# Nanobody mutations against a plasmid stabilization system protein

The target was a plasmid stabilization system protein from Bacteria candidate phyla.

Target sequence: MYQIILEKKVQKFLLKHKGQPLVAQFRQALTQLALNPYQNNLDIKILVGLPHSYRLRIGKWRFLYEIIDEKIIINFFDAGAR

Starting nanobody, numbered sequentially along the chain: EVQLVESGGGLVQPGGSLRLSCAASGSIFSSSNMAWYRQAPGKGRELVAGIVSGLPIYYADSVKGRFTISRDNAKNTLYLQMNSLRPEDTAVYYCAFFRLDRRRRRLEEYWGQGTLVTVSS

Predicted structure:
């Protein structure tokens, strides 16, 4: 399993929205990414200008993450509404 | 050489049930996350359900409440119980096992050949 890291900003965002369907949807997305980050049903786009970085969209929210393949890590470093 | 053996597909009427099975080698089964995918004619491959240790079981919204993924560790077998089948569930179903090769720092993918499920009135 890829190790999933949530940086502080992402943790705070999830806590702010505790109890909303978004949190359950995000945890389901984590299962998909941990299973296979390249074969899933998620709404993902590559971030232009950042190596190995991606945007996950869930409803009106977005989460930014990077894949560090040589350490087998998926690191979520930003979250918010757009 | 790793072989996954899928079974349980077939023709069924709407509202019916099928149980898919996928047997794997013990070494692959014990060291892998596992999932069922499906591919309908003319469509892309869709993740149906998946098991990852330490995370909630995933189900696609289209199958929630109707399908159940499970495993039998003694038999190294992955299952998909499909209830209340609908014509839109018609697809080739694939089991998949994903194992992390820590020495080579890559994800190993093991896919079955697929089993056809047809739901038709």
């Amino acid at each position: 399993m890829y190790q999933i890291i949530l940086e502080k900003k992402v943790q705070k965002f999830l806590l702010k929205h505790k109890g909303q369907p978004l949190v359950a949807q995000f945890r389901q997305a984590l299962t998909q990414l941990a299973l296979n980050p390249y074969q899933n049903n998620l709404d993902i786009k590559i971030l232009v200008g950042l190596p190995h970085s991606y945007r996950l969209r869930i409803g009106k929210w977005r989460f930014l993450y990077e894949i560090i393949d040589e350490k087998i890590i998926i690191n979520f470093f930003d979250a918010g509404a757009r | 050489e790793v072989q996954l053996v899928e079974s349980g597909g077939g023709l069924v009427q709407p509202g019916g049930s099928l149980r898919l099975s996928c047997a794997a080698s013990g070494s692959i089964f014990s060291s892998s996350n596992m999932a069922w995918y499906r591919q309908a004619p003319g469509k892309g491959r869709e993740l149906v359900a998946g098991i990852v240790s330490g995370l909630p079981i995933y189900y696609a919204d289209s199958v929630k409440g109707r399908f159940t993924i499970s495993r039998d560790n003694a038999k190294n077998t992955l299952y998909l119980q499909m209830n209340s089948l609908r014509p839109e569930d018609t697809a080739v179903y694939y089991c998949a096992f994903f194992r992390l090769d820590r020495r080579r720092r890559r994800l190993e993918e093991y896919w079955g050949q697929g089993t056809l499920v047809t739901v038709s009135s």

All structures were computed, so every binding effect is a prediction rather than a measurement.

## 1. I51L/F98S

Due to I51L/F98S, the predicted interaction was severely undermined relative to the starting design, the initial reference. Binder F98 in CDR3 had rested against target L35 and N36, while CDR2's I51 only grazed target L35. The candidate could not be placed reliably. Trading an aromatic ring for serine may have uncovered that leucine.

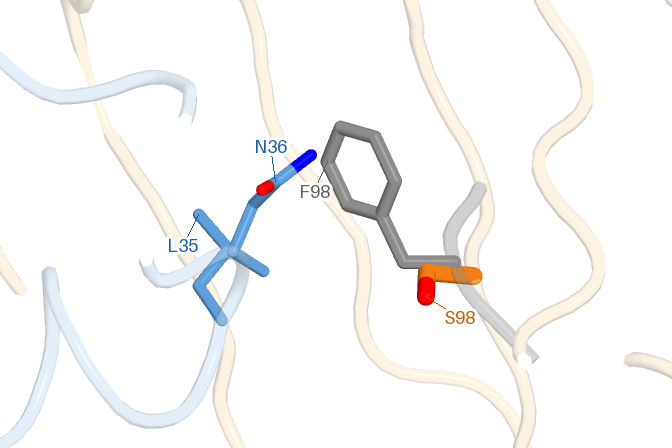
F98S overlaid on the reference pose near target L35 and N36, with the old side chain gray, the new one orange and target residues blue. Each close-up shows one of several predicted models, with close polar atoms joined by dashes; a bond that most other predictions lack is treated as absent in the text.

## 2. Y58M/Y59N

If tested, Y58M/Y59N should come out behind the reference. In CDR2, Y58 had lain against target T31 and Q32 and hydrogen-bonded to N41; binder Y59 only brushed target Q28. The new contacts were uncertain, but methionine lacks tyrosine's ring and hydroxyl.

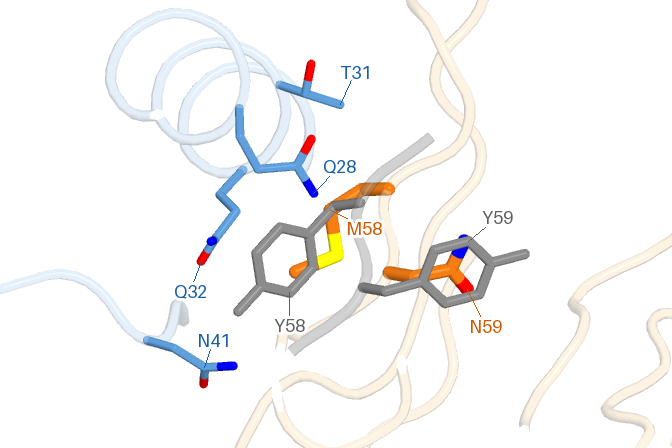
Y58M/Y59N with target Q28, T31, Q32 and N41.

## 3. M34F/R102M

Once M34F/R102M was introduced, the nanobody became a weaker predicted binder, with no dependable pose. CDR1's M34 had hardly reached target L35, and CDR3's R102 had skimmed target M1 and I72. Such marginal contacts did not explain the loss.

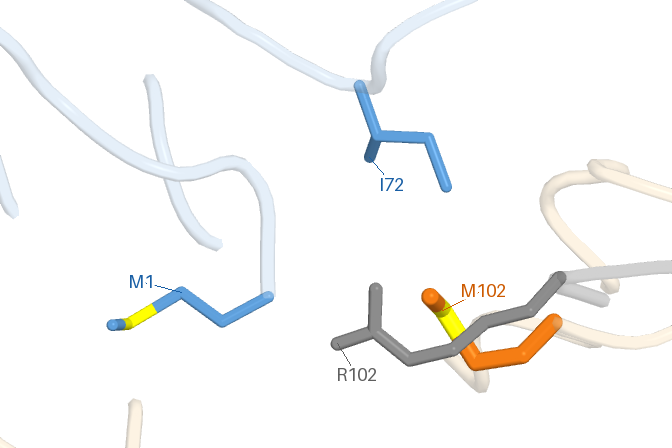
R102M overlaid on the reference pose near target M1 and I72.

## 4. G50R/Y59W

Bearing G50R/Y59W, the binder was predicted to bind far less strongly. In CDR2, G50 had lightly touched target T31 and L35, and Y59 had grazed target Q28. No clear binding mode emerged. Both mutations added bulk, and arginine in place of glycine may have crowded the target helix.

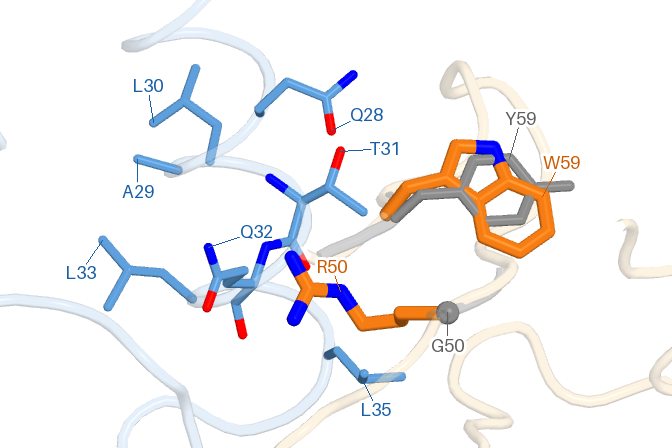
G50R/Y59W overlaid on the reference pose near target Q28, T31, Q32 and L35.

## 5. N33F/L55I

The N33F/L55I candidate was a much weaker predicted binder than the reference. CDR1's N33 had brushed target M1, A34 and L35, while CDR2's L55 leaned on target T31. The larger ring or isoleucine's branching near the backbone may have fitted poorly, but the pose was too uncertain to tell.

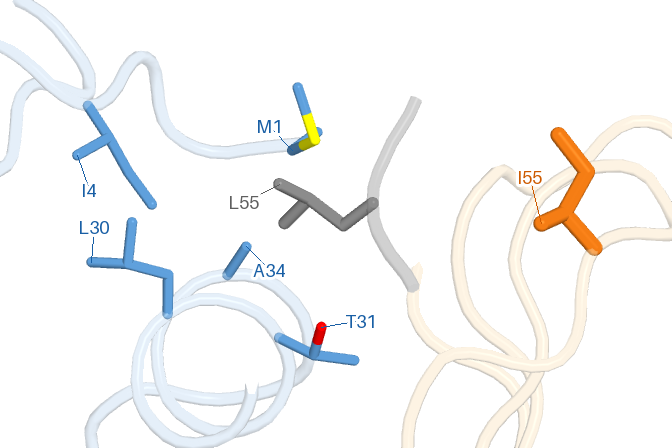
L55I overlaid on the reference pose near target L30, T31 and A34.

## 6. I57F/Y58F

Introduced into the reference, I57F/Y58F produced a loss in predicted binding and an unsettled pose. CDR2's I57 had hydrogen-bonded to target Q28 through its own backbone, which phenylalanine could in principle also do. Binder F58 retained a ring but lacked the hydroxyl for target N41, a possible cost.

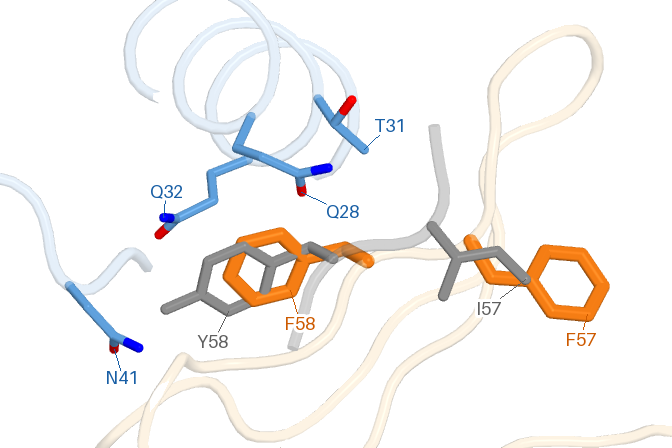
I57F/Y58F with target Q28, T31, Q32 and N41.

## 7. P56R/F98V

Due to P56R/F98V, the modelled interaction was greatly undermined. CDR2's P56 had sat against target R27, its backbone hydrogen-bonded to target T31. Although placement was unreliable, the new arginine may have repelled target R27, and valine offered less surface than binder F98 to cover target L35 and N36.

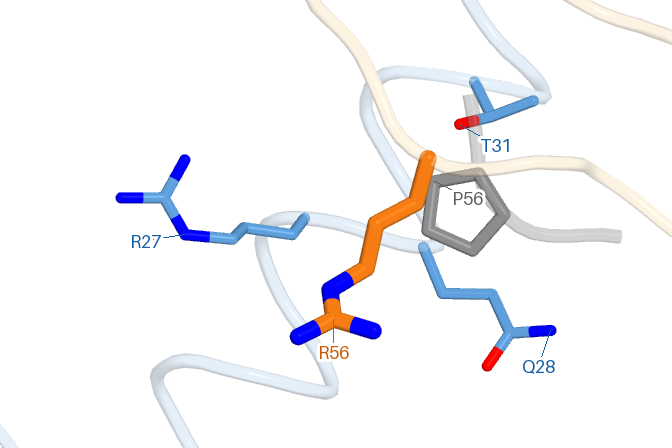
P56R with target R27, Q28 and T31.

## 8. Y58R/E109R

If tested, Y58R/E109R should fall far behind the reference. Binder Y58 had hydrogen-bonded to target N41, and CDR3's E109 to target N36. The candidate found no convincing orientation. Long, positive side chains were plausibly poor replacements for a flat ring and a hydrogen-bond-accepting carboxylate.

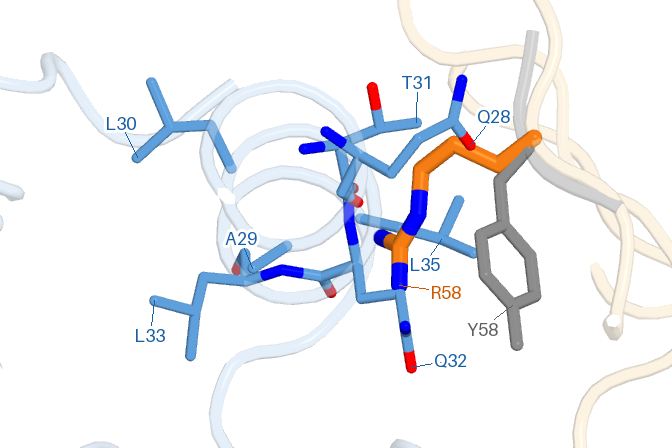
Y58R overlaid on the reference pose near target Q28, T31, Q32 and L35.

## 9. Y58T/R105F

With Y58T/R105F introduced, the nanobody became a much weaker predicted binder, and its contacts were unresolved. CDR3's R105 had lain along target E70 and I72, hydrogen-bonding to the E70 backbone. A phenylalanine side chain cannot donate that bond, and threonine was probably too short to replace binder Y58.

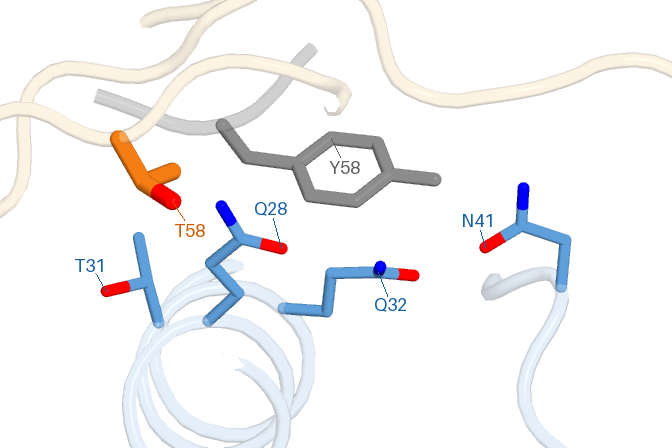
Y58T with target Q28, T31, Q32 and N41.

## 10. L55N/R105I

Bearing L55N/R105I, the binder was expected to hold the target far less strongly. A polar amide replaced the leucine against target T31, and isoleucine removed the group that had bonded to the target E70 backbone. Either could have mattered; no trustworthy pose was obtained.

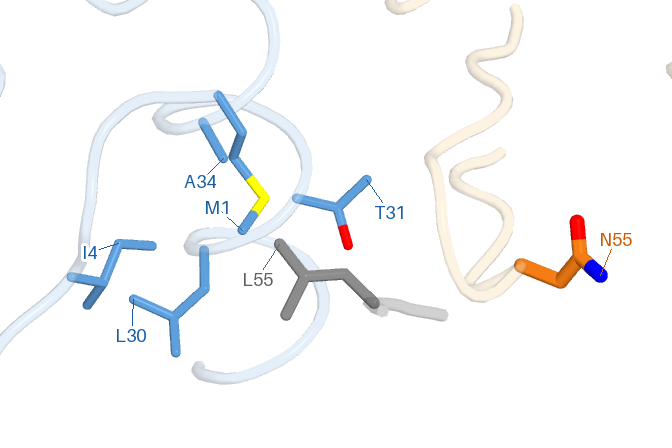
L55N overlaid on the reference pose near target L30, T31 and A34.

## 11. N33Y/F98S

The N33Y/F98S candidate was computed to be a far weaker binder than the reference, with doubtful placement. Tyrosine enlarged a peripheral binder residue, while serine removed the ring against target L35 and N36. The parallel with candidate 1 implicated F98S without isolating it.

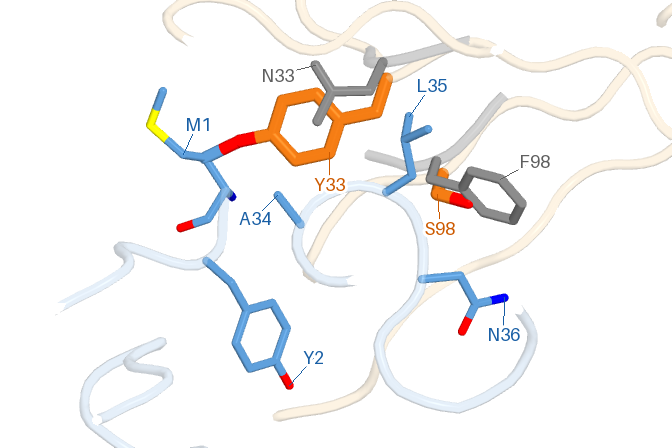
N33Y/F98S with target M1, A34, L35 and N36.

## 12. Y58S/L107S

Introduced into the reference, Y58S/L107S produced a large predicted loss in binding. Binder Y58 had covered target T31 and Q32, and CDR3's L107 had met target N36. The new geometry was unclear, but small serines probably left both sites underfilled.

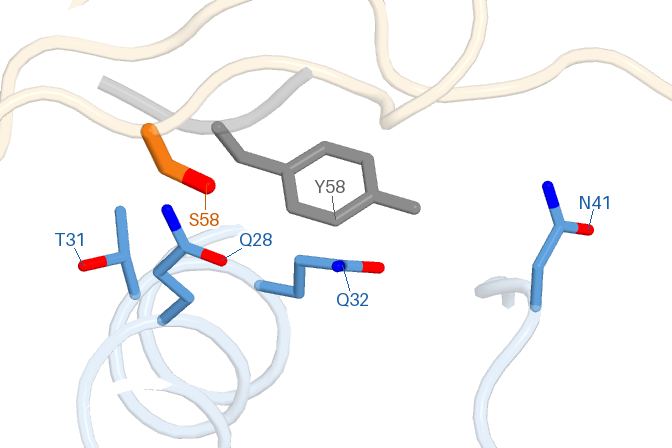
Y58S with target Q28, T31, Q32 and N41.

## 13. L100P/L107Y

Due to L100P/L107Y, the predicted interaction was greatly reinforced. Where binder L107 had met target N36, Y107 nestled against target M1, Y2, L35 and I72 and hydrogen-bonded to the backbone of A34 and L35. Tyrosine's ring and hydroxyl seemed to suit this hydrophobic patch edged by polar backbone. Also in CDR3, P100 kept leucine's contact with target I72 but not M1.

Binder R102 gained hydrogen bonds to the backbone of target K71 and I72, perhaps because proline reshaped the loop. Binder V52 lost its packing against target A34, and binder R105 and E109 lost their bonds to target E70 and N36, respectively. Neither mutation could be credited alone, and both were carried into the new reference.

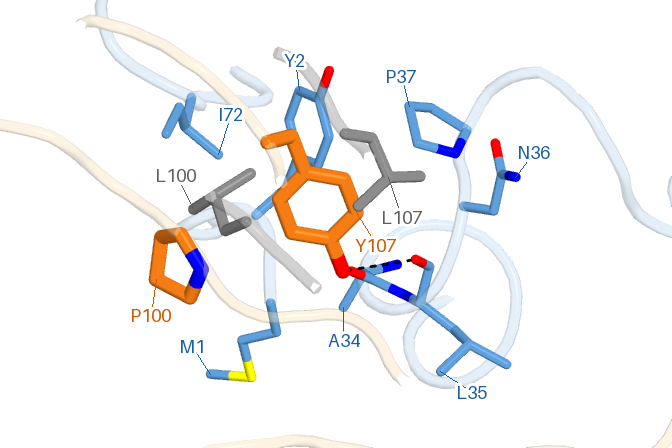
L100P/L107Y with target M1, Y2, A34, L35, N36 and I72.

## 14. N33F/Y58N

If tested, N33F/Y58N should come out far behind the new reference. Binder N33 had only skirted target M1 and L35, whereas Y58 still engaged target T31, Q32 and N41. The pose was indeterminate. Asparagine can hydrogen-bond but probably lacked tyrosine's reach, and bulk at binder position 33 may also have hurt.

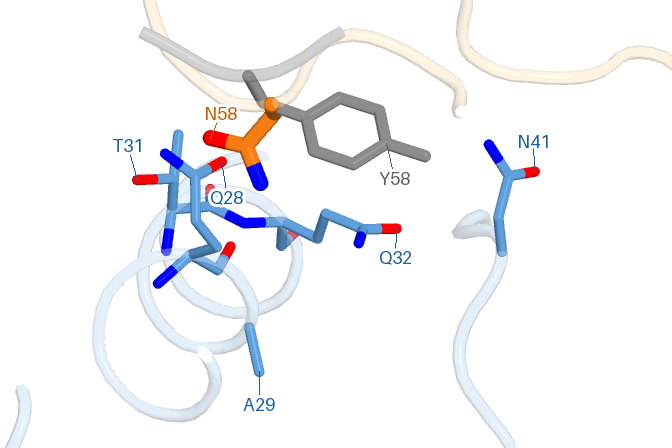
Y58N overlaid on the reference pose near target T31, Q32 and N41.

## 15. Y58F/Y107I

Once Y58F/Y107I was introduced, the nanobody became a far weaker predicted binder that could not be positioned with confidence. The new side chains could not reproduce the hydrogen bonds from binder Y58 to target N41 or from binder Y107 to the target A34 and L35 backbone. Isoleucine probably also covered less of the hydrophobic patch.

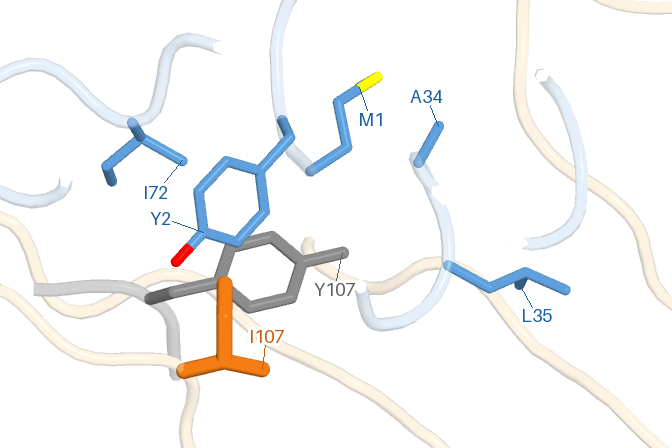
Y107I with target M1, Y2, A34, L35 and I72.

## 16. S53D/P56E

Bearing S53D/P56E in CDR2, the binder was predicted to bind more strongly. Where proline had simply rested on target R27, E56 formed a salt bridge. It also hydrogen-bonded to target Q28 and kept its backbone bond to target T31. Binder D53, like the serine before it, scarcely reached target M1.

Binder E109 regained its bond to target N36. Binder I57 lost its backbone bond to target Q28, and binder L55 and P100 lost packing against target L30 and I72, respectively. Charge pairing was a plausible source of the gain, consistent with candidate 7, though P56E was not tried alone. This candidate became the reference.

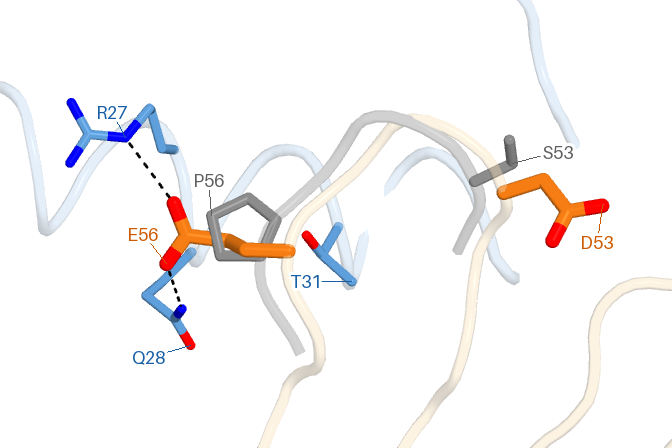
S53D/P56E with target R27, Q28 and T31.

## 17. E56L/Y107L

The E56L/Y107L candidate was a much weaker predicted binder than the reference. Binder L56 merely grazed target T31, without glutamate's salt bridge or hydrogen bonds. Binder L107 touched target Y2 and N36 but lost tyrosine's broader packing and bonds to the target backbone. Binder R102 also lost its bond to the target I72 backbone, and new packing of binder W111 against target Q39 apparently did not compensate.

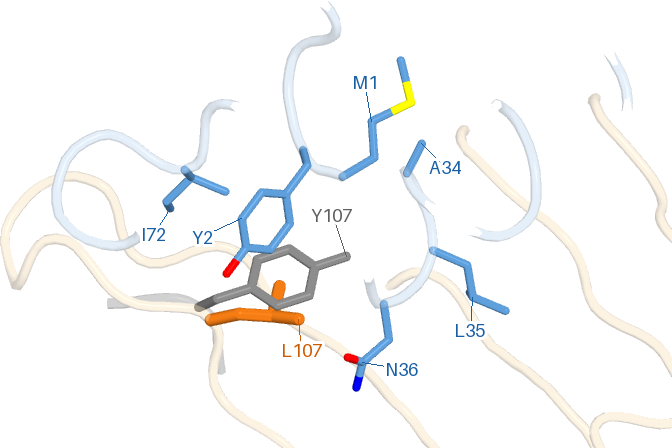
Y107L with target M1, Y2, A34, L35, N36 and I72.

## The resulting design

Candidate 16 was the best overall, carrying S53D/P56E/L100P/L107Y. It was predicted to bind far better than the start, with moderate confidence in the modelled interface.

Final sequence: EVQLVESGGGLVQPGGSLRLSCAASGSIFSSSNMAWYRQAPGKGRELVAGIVDGLEIYYADSVKGRFTISRDNAKNTLYLQMNSLRPEDTAVYYCAFFRPDRRRRRYEEYWGQGTLVTVSS

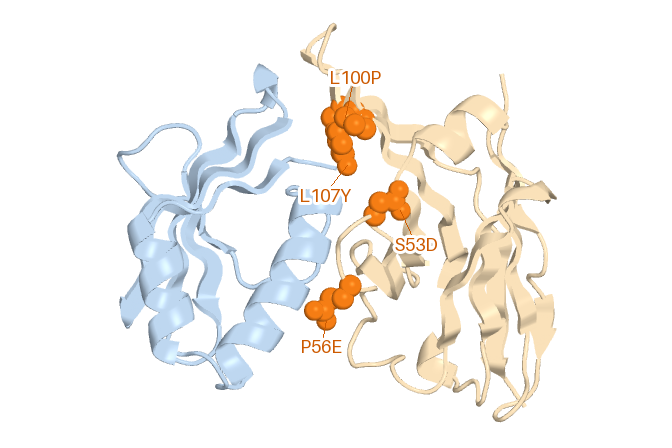
The whole final complex, with the target pale blue, the binder pale orange and side chains that differ from the start as orange spheres.

Because mutations came in pairs, single-position preferences remained inferences. In CDR3, the predictions favored tyrosine at 107, alongside proline at 100, to cover target M1, Y2, L35 and I72 and bond to nearby backbone. They also favored keeping a phenylalanine ring at 98 against target L35 and N36. In CDR2, they favored glutamate at 56 opposite target R27, accompanied by aspartate at 53, and tyrosine at 58 to span target T31, Q32 and N41.

In support, binder A35, L47, V52 and L55 supplied nonpolar packing along the target helix, and framework Y37 bonded to the target Q39 backbone. Binder R102 bonded to the backbone of target M1 and I72, binder R105 lay against target E70, and binder E109 bonded to target N36.

The predictions disfavored candidates that replaced binder Y58, L55 or R105, shrank positions 98 or 107, put arginine or leucine at 56, or added bulk at 33 or 50. Overall, they favored aromatic side chains around target L35, hydroxyls within reach of polar partners, and a negative charge facing target R27.